User: How does a binder grip a site where hydrophobic side chains lie among many arginines and a few acids? The target is a Streptomyces ATP-dependent DNA ligase, possibly just one domain.

Target: MEWRLPEAMLAKAVKDLPTGPFAYEAKRDGFRAILSRNPEYAVEIRSRQGTLLNPGFPELAAAARDLPPVILDGEIVIWHDGRLAFVRLLRRLNRSPESVAAEVRSTPAHYVVFDLLRDEGAGGNVPRLPYQDRRARLEALFAEHELKPPWTLCPMTLDRSEALSWMREWAPAGIEGVVAKRLAGTYQGGARGWEKARKWTPW

Starting minibinder: MFNFSLLSGLSPSVIKVILIAIKIIVKEGEKEGNPKKIKEGLQNIEAAIFIYEEMSGDDDDDKQNHMRKIILVVLDFLEQ

Co-folded model of the target and the binder:
Amino acid sequence: MEWRLPEAMLAKAVKDLPTGPFAYEAKRDGFRAILSRNPEYAVEIRSRQGTLLNPGFPELAAAARDLPPVILDGEIVIWHDGRLAFVRLLRRLNRSPESVAAEVRSTPAHYVVFDLLRDEGAGGNVPRLPYQDRRARLEALFAEHELKPPWTLCPMTLDRSEALSWMREWAPAGIEGVVAKRLAGTYQGGARGWEKARKWTPW
Amino acid sequence: MFNFSLLSGLSPSVIKVILIAIKIIVKEGEKEGNPKKIKEGLQNIEAAIFIYEEMSGDDDDDKQNHMRKIILVVLDFLEQ
Repeated sequence: MEWRLPEAMLAKAVKDLPTGPFAYEAKRDGFRAILSRNPEYAVEIRSRQGTLLNPGFPELAAAARDLPPVILDGEIVIWHDGRLAFVRLLRRLNRSPESVAAEVRSTPAHYVVFDLLRDEGAGGNVPRLPYQDRRARLEALFAEHELKPPWTLCPMTLDRSEALSWMREWAPAGIEGVVAKRLAGTYQGGARGWEKARKWTPW
Repeated sequence: MFNFSLLSGLSPSVIKVILIAIKIIVKEGEKEGNPKKIKEGLQNIEAAIFIYEEMSGDDDDDKQNHMRKIILVVLDFLEQ
């Protein structure tokens, strides 16, 4: 199978977090990116619409060479003063290499991984697998390769009450909501098949 | 300076928020006599527009969240 980055799957907004056979993931304020390390050690980090992000995140591109061959779906985040700092991500975009290098030294980025879209597993169309199987493969990837920062596994629960408590308890720490993903759902690029519930802080 | 061609194709309501943000950044940066801070603030607005356009085709909740993020650029600028 050709090594090709899939189109990003999307979420639709919902007022209430659904009940049923869902996984619930914490949504952080970050920048969506598909990250690929192919078998030939080429690293591509691309935005939802295909913009190459490697120049803005050289520390992630360098760290990704040590991954096994993989395509990941996730969000780039930056922590500053113990909290998520979305504005620090803006300082990475369309900036000189010297400016980016200074930002990397001050506030290195992390990548919060929430899906696995390709690995070297036998039979290998990972997007056709149900979410629960893709998530299990992602968890095994983290465990078997002992992945550490900048790689972070997106928090997930099957317990709706726990997911609701995240929005209540973690809002000051930068959790903006919860994404519900059907356990049996396949990864369908471009489709709005995930459901997100968002809590807005007062402005 | 700010690249106003980036506003092409944005809705009038988004343009209005961006122009207000630019005015605040320039006005407050001039009060401080700090042209480097103004330049960095305007670059942050340009990056926020890029991210907003990356959400093209998103639902209204996503677009409103990104408008709120433009406001966060101004708040970060004022806190410096």

Model: It must cover nonpolar surface while compensating charged groups for the water they lose. All structures and binding outcomes here are computed, not measured.

User: The binder's Ile71, in helix 4, has no steady target contact. True or false: alanine in its place changes binding very little.

Model: False; predicted binding improves, making this the running best. Ala71 rests against the target's Trp203, perhaps because a smaller side chain lets the ring approach.

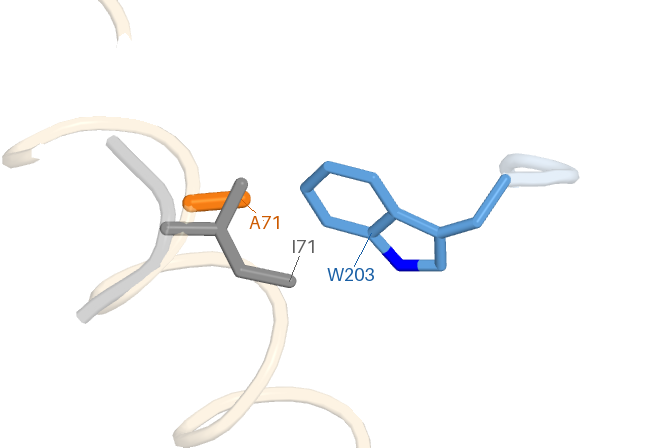
Alanine in place of Ile71 near target Trp203, with the old side chain gray, the new orange and target residues blue. Here and below, any dashes link polar atoms that lie close in one sampled model; the text follows the consensus of the predictions, so the two can differ.

User: The binder's Asn65, in helix 4, lies against target Arg198. Summarise the consequence of aspartate in its place.

Model: Predicted binding is about unaltered, so asparagine stays. Asp65 forms a salt bridge with Arg198 but sits near the target's Asp29 and Glu176, so attraction and repulsion may cancel.

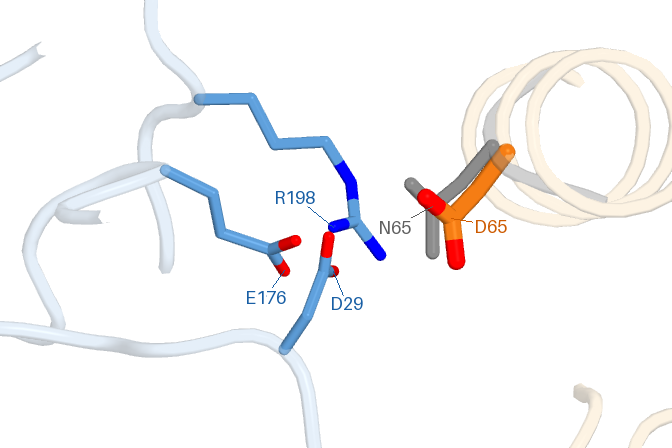
Aspartate in place of Asn65, with target Asp29, Glu176 and Arg198.

User: The binder's Asp76, in helix 4, touches target Leu84 and Val87 and pairs with Arg91. Tell me whether glutamine in its place affects binding.

Model: It seems to: modelled binding weakens, and aspartate stays. Gln76 keeps only the Val87 contact, and the lost salt bridge is the likely cost.

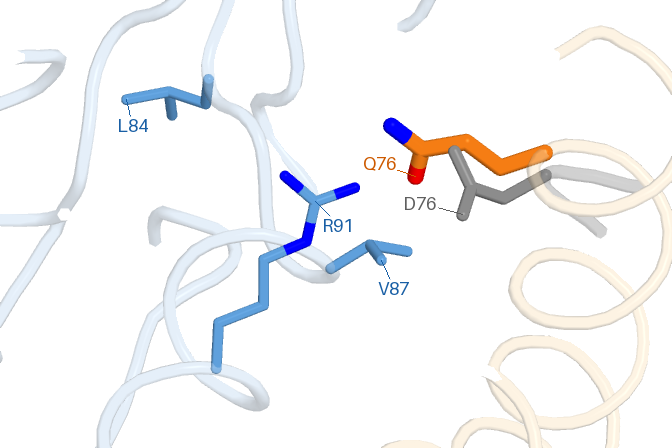
Glutamine in place of Asp76, with target Leu84, Val87 and Arg91.

User: The binder's Met55, in helix 3, hydrogen-bonds through its backbone to target Arg48. True or false: glutamate in its place strengthens binding.

Model: True, predicted binding improves, and Glu55 is kept. It meets the target's Phe31 and hydrogen-bonds to the backbone of Arg32, which apparently outweighs having target Glu75 nearby.

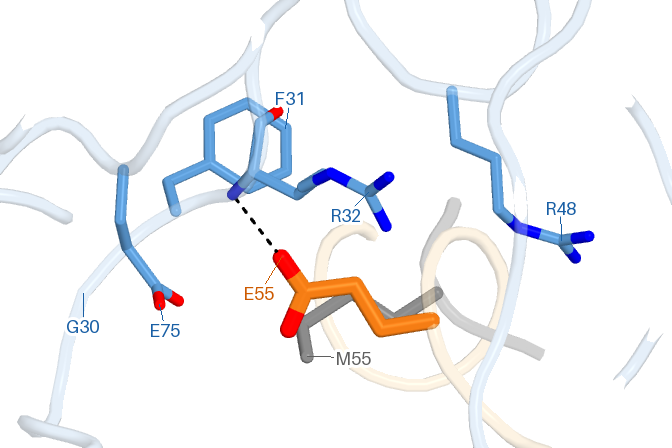
Glutamate in place of Met55, with target Phe31, Arg32, Arg48 and Glu75.

User: In this running best, Asp76 still contacts target Val87 and Arg91. Should glutamine in its place go into affinity maturation?

Model: No; it is again predicted to undermine binding. Gln76 touches Val87, but a neutral amide cannot form the salt bridge, suggesting that charge matters here.

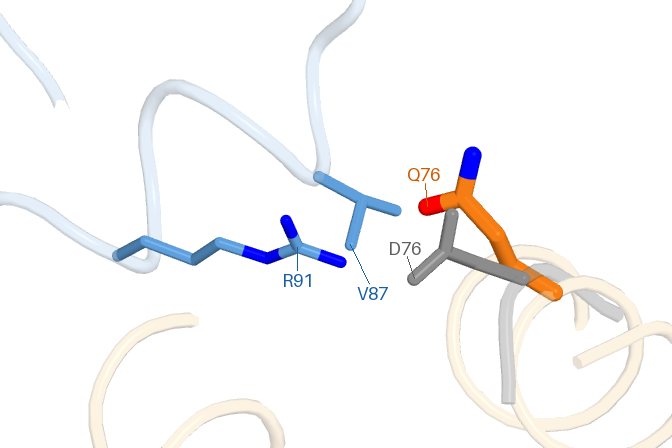
Glutamine in place of Asp76, with target Val87 and Arg91.

User: The binder's Asn3, in a loop, makes no lasting target contact. True or false: aspartate in its place changes binding very little.

Model: True, as modelled, so asparagine stays. Asp3 finds no partner either, which probably explains the indifference.

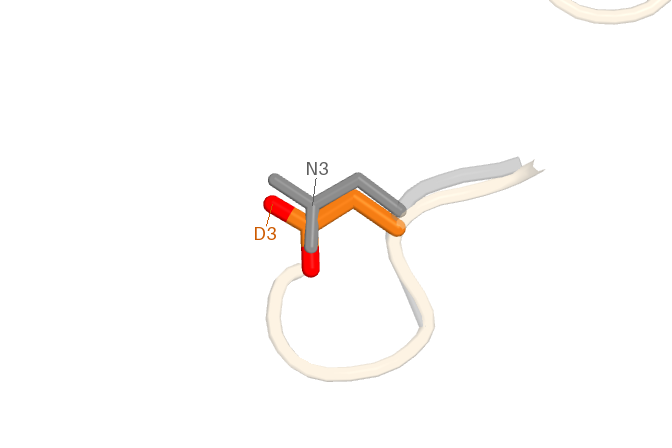
Aspartate in place of Asn3, with no target residue close enough to draw.

User: Summarise the consequence of tyrosine in place of the binder's Asn65, which still touches target Arg198.

Model: Essentially unaltered predicted binding, so the variant is set aside. Tyr65 hydrogen-bonds to the target's Asp29 and lies against Glu176 and Arg198. The binder's Arg68 loses its salt bridge to Asp29, among other shifts, so gains and losses may balance.

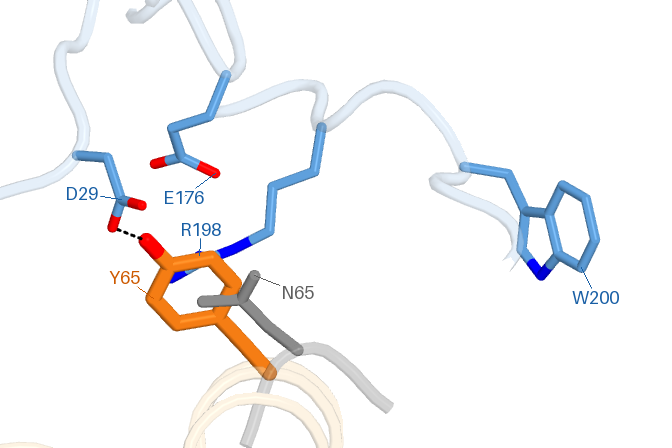
Tyrosine in place of Asn65, with target Asp29, Glu176, Arg198 and Trp200.

User: The binder's Gly57, in the loop between helices 3 and 4, only grazes target Arg192. Does glutamine in its place affect binding?

Model: It seems to: computed binding improves, and Gln57 is carried forward. It contacts the target's Leu10 and hydrogen-bonds to Arg192 and the backbone of Ala11. Its long polar side chain probably spans a gap that glycine leaves open.

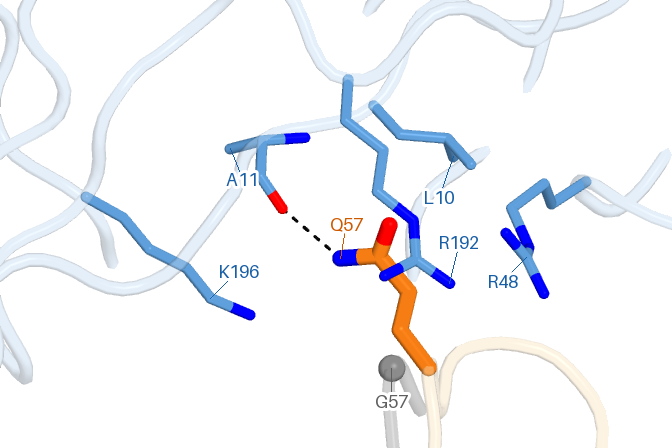
Glutamine in place of Gly57, with target Leu10, Ala11 and Arg192.

User: The binder's Glu55 engages target Phe31 and the Arg32 backbone. True or false: alanine in its place strengthens binding.

Model: False; predicted binding gets far weaker, so glutamate stays. Ala55 loses both contacts and merely brushes target Arg48. Escaping repulsion from target Glu75 seems poor compensation.

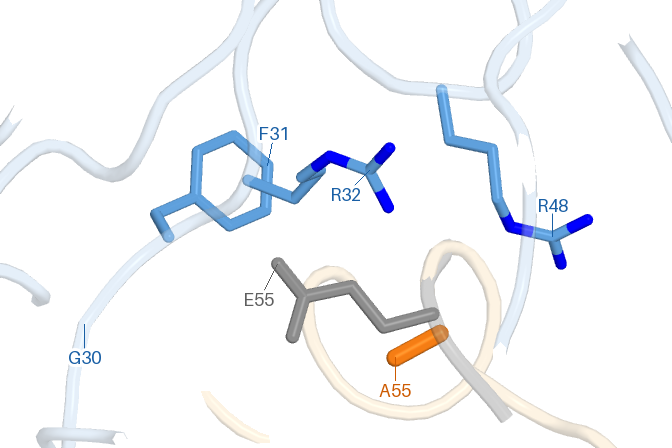
Alanine in place of Glu55, with target Phe31, Arg32 and Arg48.

User: Should lysine in place of the binder's Asn65, beside target Arg198, go forward?

Model: No; it is expected to weaken binding. Lys65 forms salt bridges with the target's Asp29 and Glu176 but approaches its Lys27 and Arg198. That repulsion, with contacts lost elsewhere, may outweigh the new pairings.

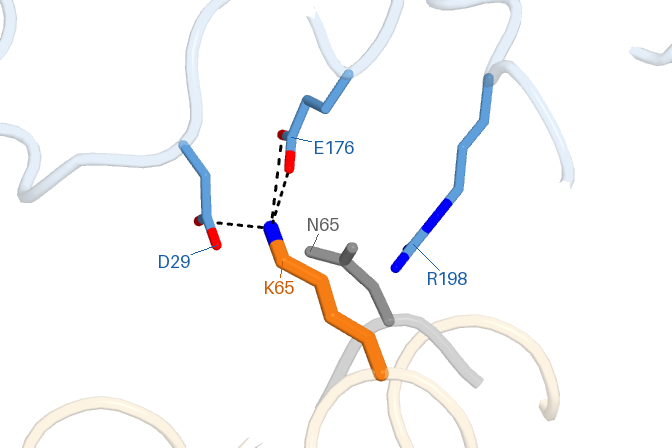
Lysine in place of Asn65, with target Asp29, Glu176 and Arg198.

User: That leaves the binder's Asn65 against target Arg198. True or false: with Glu55 and Gln57 now in the binder, aspartate in place of Asn65 changes binding very little.

Model: False; predicted binding improves, and Asp65 joins the running best. It again pairs with Arg198 near the target's acids, and now also touches target Trp200. The intervening substitutions may seat it differently, so a neutral result can be worth revisiting.

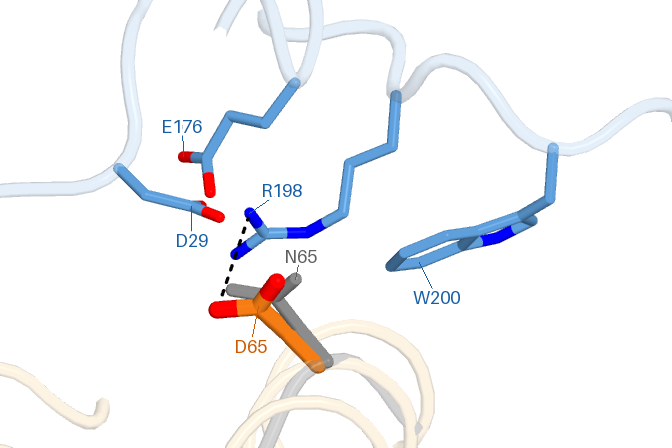
Aspartate in place of Asn65, with target Asp29, Glu176, Arg198 and Trp200.

User: The binder's Ala47, in helix 3, nestles against target Leu90 and Leu93. Summarise the consequence of tryptophan in its place.

Model: Greatly reduced predicted binding; alanine stays. Trp47 keeps only Leu93, and the binder's Ala48 and Phe50 lose contacts. The bulky ring probably pushes the helix off this patch.

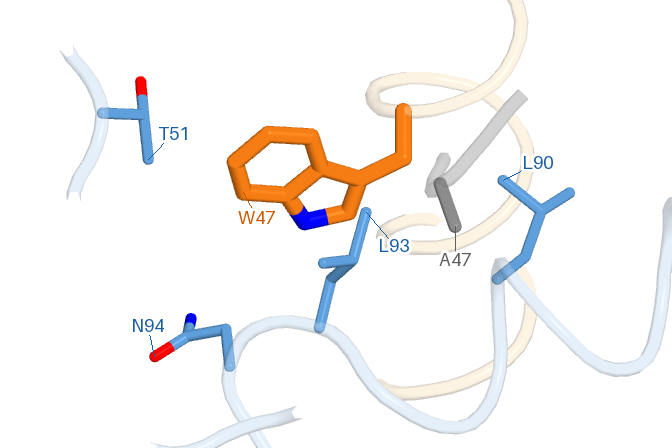
Tryptophan in place of Ala47, with target Thr51, Leu90, Leu93 and Asn94.

User: Tell me whether arginine in place of Ala47, against those same leucines, affects binding.

Model: It seems to: modelled binding weakens sharply, and the variant is dropped. Arg47 touches both leucines and hydrogen-bonds to their backbones, but nears target Arg95, which loses its hydrogen bond to the binder's Asn44. Bulk again seems unwelcome, here compounded by like charge.

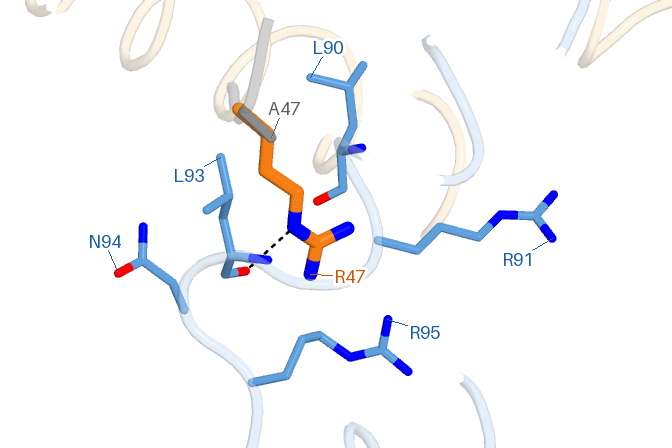
Arginine in place of Ala47, with target Leu90, Leu93 and Arg95.

User: The binder's Asn44, in helix 3, touches target Leu90 and hydrogen-bonds to Arg95. True or false: valine in its place strengthens binding.

Model: False; predicted binding gets much weaker, so asparagine stays. Val44 keeps Leu90, but its side chain cannot hydrogen-bond. That loss likely matters, even though the binder's Glu40 now pairs with Arg95.

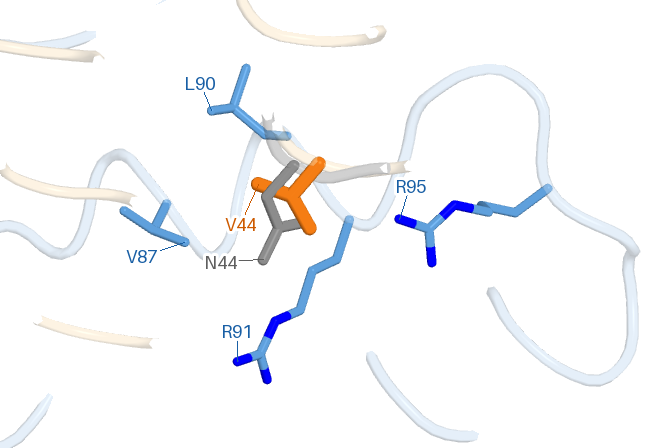
Valine in place of Asn44, with target Leu90 and Arg95.

User: The binder's Leu72, in helix 4, skims target Asp29 and Val87. Should asparagine in its place go into affinity maturation?

Model: No; it is predicted to undermine binding. Asn72 only brushes Val87. Such faint contacts explain little, though asparagine is less hydrophobic and a poorer helix former.

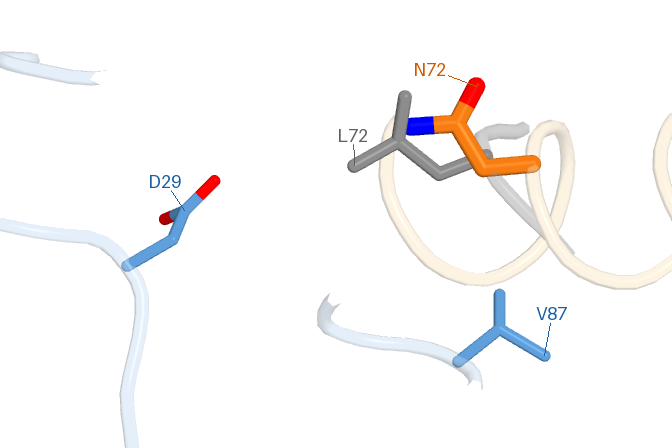
Asparagine in place of Leu72, with target Asp29 and Val87.

User: The binder's Phe50, in helix 3, lies against target Phe31, Thr51 and Leu93. True or false: methionine in its place changes binding very little.

Model: False; computed binding deteriorates, and phenylalanine stays. Met50 trades those partners for target Asn94, suggesting that a flexible chain covers this patch less well than a flat ring.

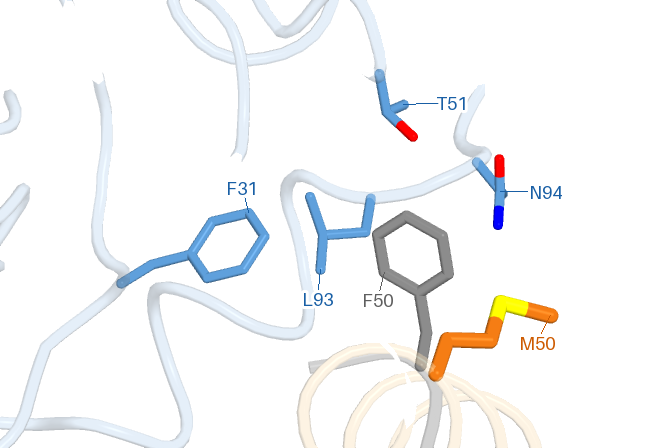
Methionine in place of Phe50, with target Phe31, Thr51, Leu93 and Asn94.

User: Consider a binder with phenylalanine in place of Val17, leucine in place of His66 and methionine in place of Leu72. Val17 in helix 2 and His66 in helix 4 lack steady target contacts, while Leu72 grazes target Asp29 and Val87. Summarise the consequence.

Model: Enhanced predicted binding, and all three are kept. Phe17 and Leu66 have no steady partner on the target, and Met72 lightly touches its Asp29, Phe86 and Val87. The contacts do not explain the gain, and no single substitution can take the credit.

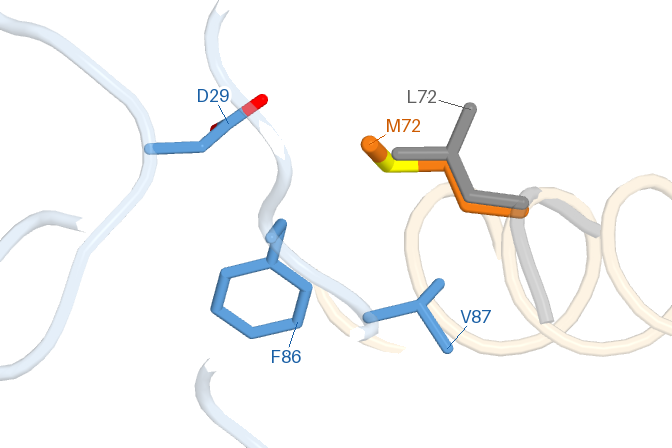
Methionine in place of Leu72, with target Asp29, Phe86 and Val87.

User: Which design is best overall?

Model: The one carrying Phe17, Glu55, Gln57, Asp65, Leu66, Ala71 and Met72. It is predicted to bind far better than the start, with a confidently modelled interface.

Final design: MFNFSLLSGLSPSVIKFILIAIKIIVKEGEKEGNPKKIKEGLQNIEAAIFIYEEESQDDDDDKQDLMRKIAMVVLDFLEQ

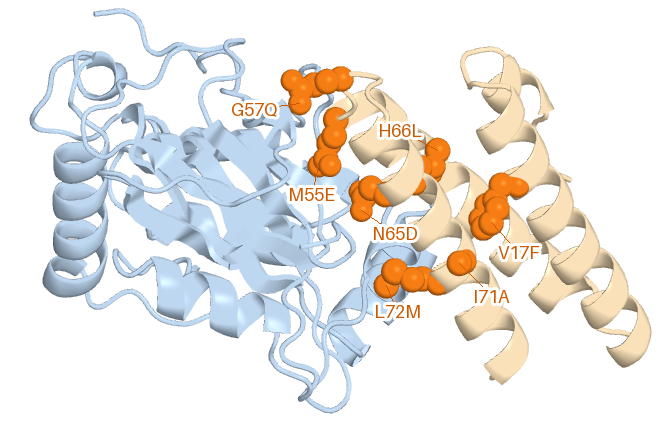
The final complex, with the target pale blue, the binder pale orange and side chains that differ from the start as orange spheres.

User: What does this target want from a binder?

Model: The predictions favor close hydrophobic packing bordered by well-placed polar groups. On binder helix 3, that means small Ala47 and aromatic Phe50 at the target's patch of Phe31, Leu90 and Leu93, with Asn44 hydrogen-bonding to target Arg95 and Glu55 to the target's Arg32 backbone. The binder's Ile51 adds nonpolar contact and its Glu54 bonds to target Ser47 and Thr51, though neither is varied.

In the binder's loop, they favor Gln57 reaching target Ala11 and Arg192. On helix 4, they favor Asp76 facing target Arg91, Asp65 facing target Arg198 in the later designs, a small residue at 71 and a nonpolar one at 72. The binder's Arg68 and Lys69, also unvaried, pair with the target's acids.

The predictions argue against bulk at binder position 47, lysine at 65, asparagine at 72, and giving up the hydrogen bond at 44, the ring at 50, the reach at 55 or the charge at 76.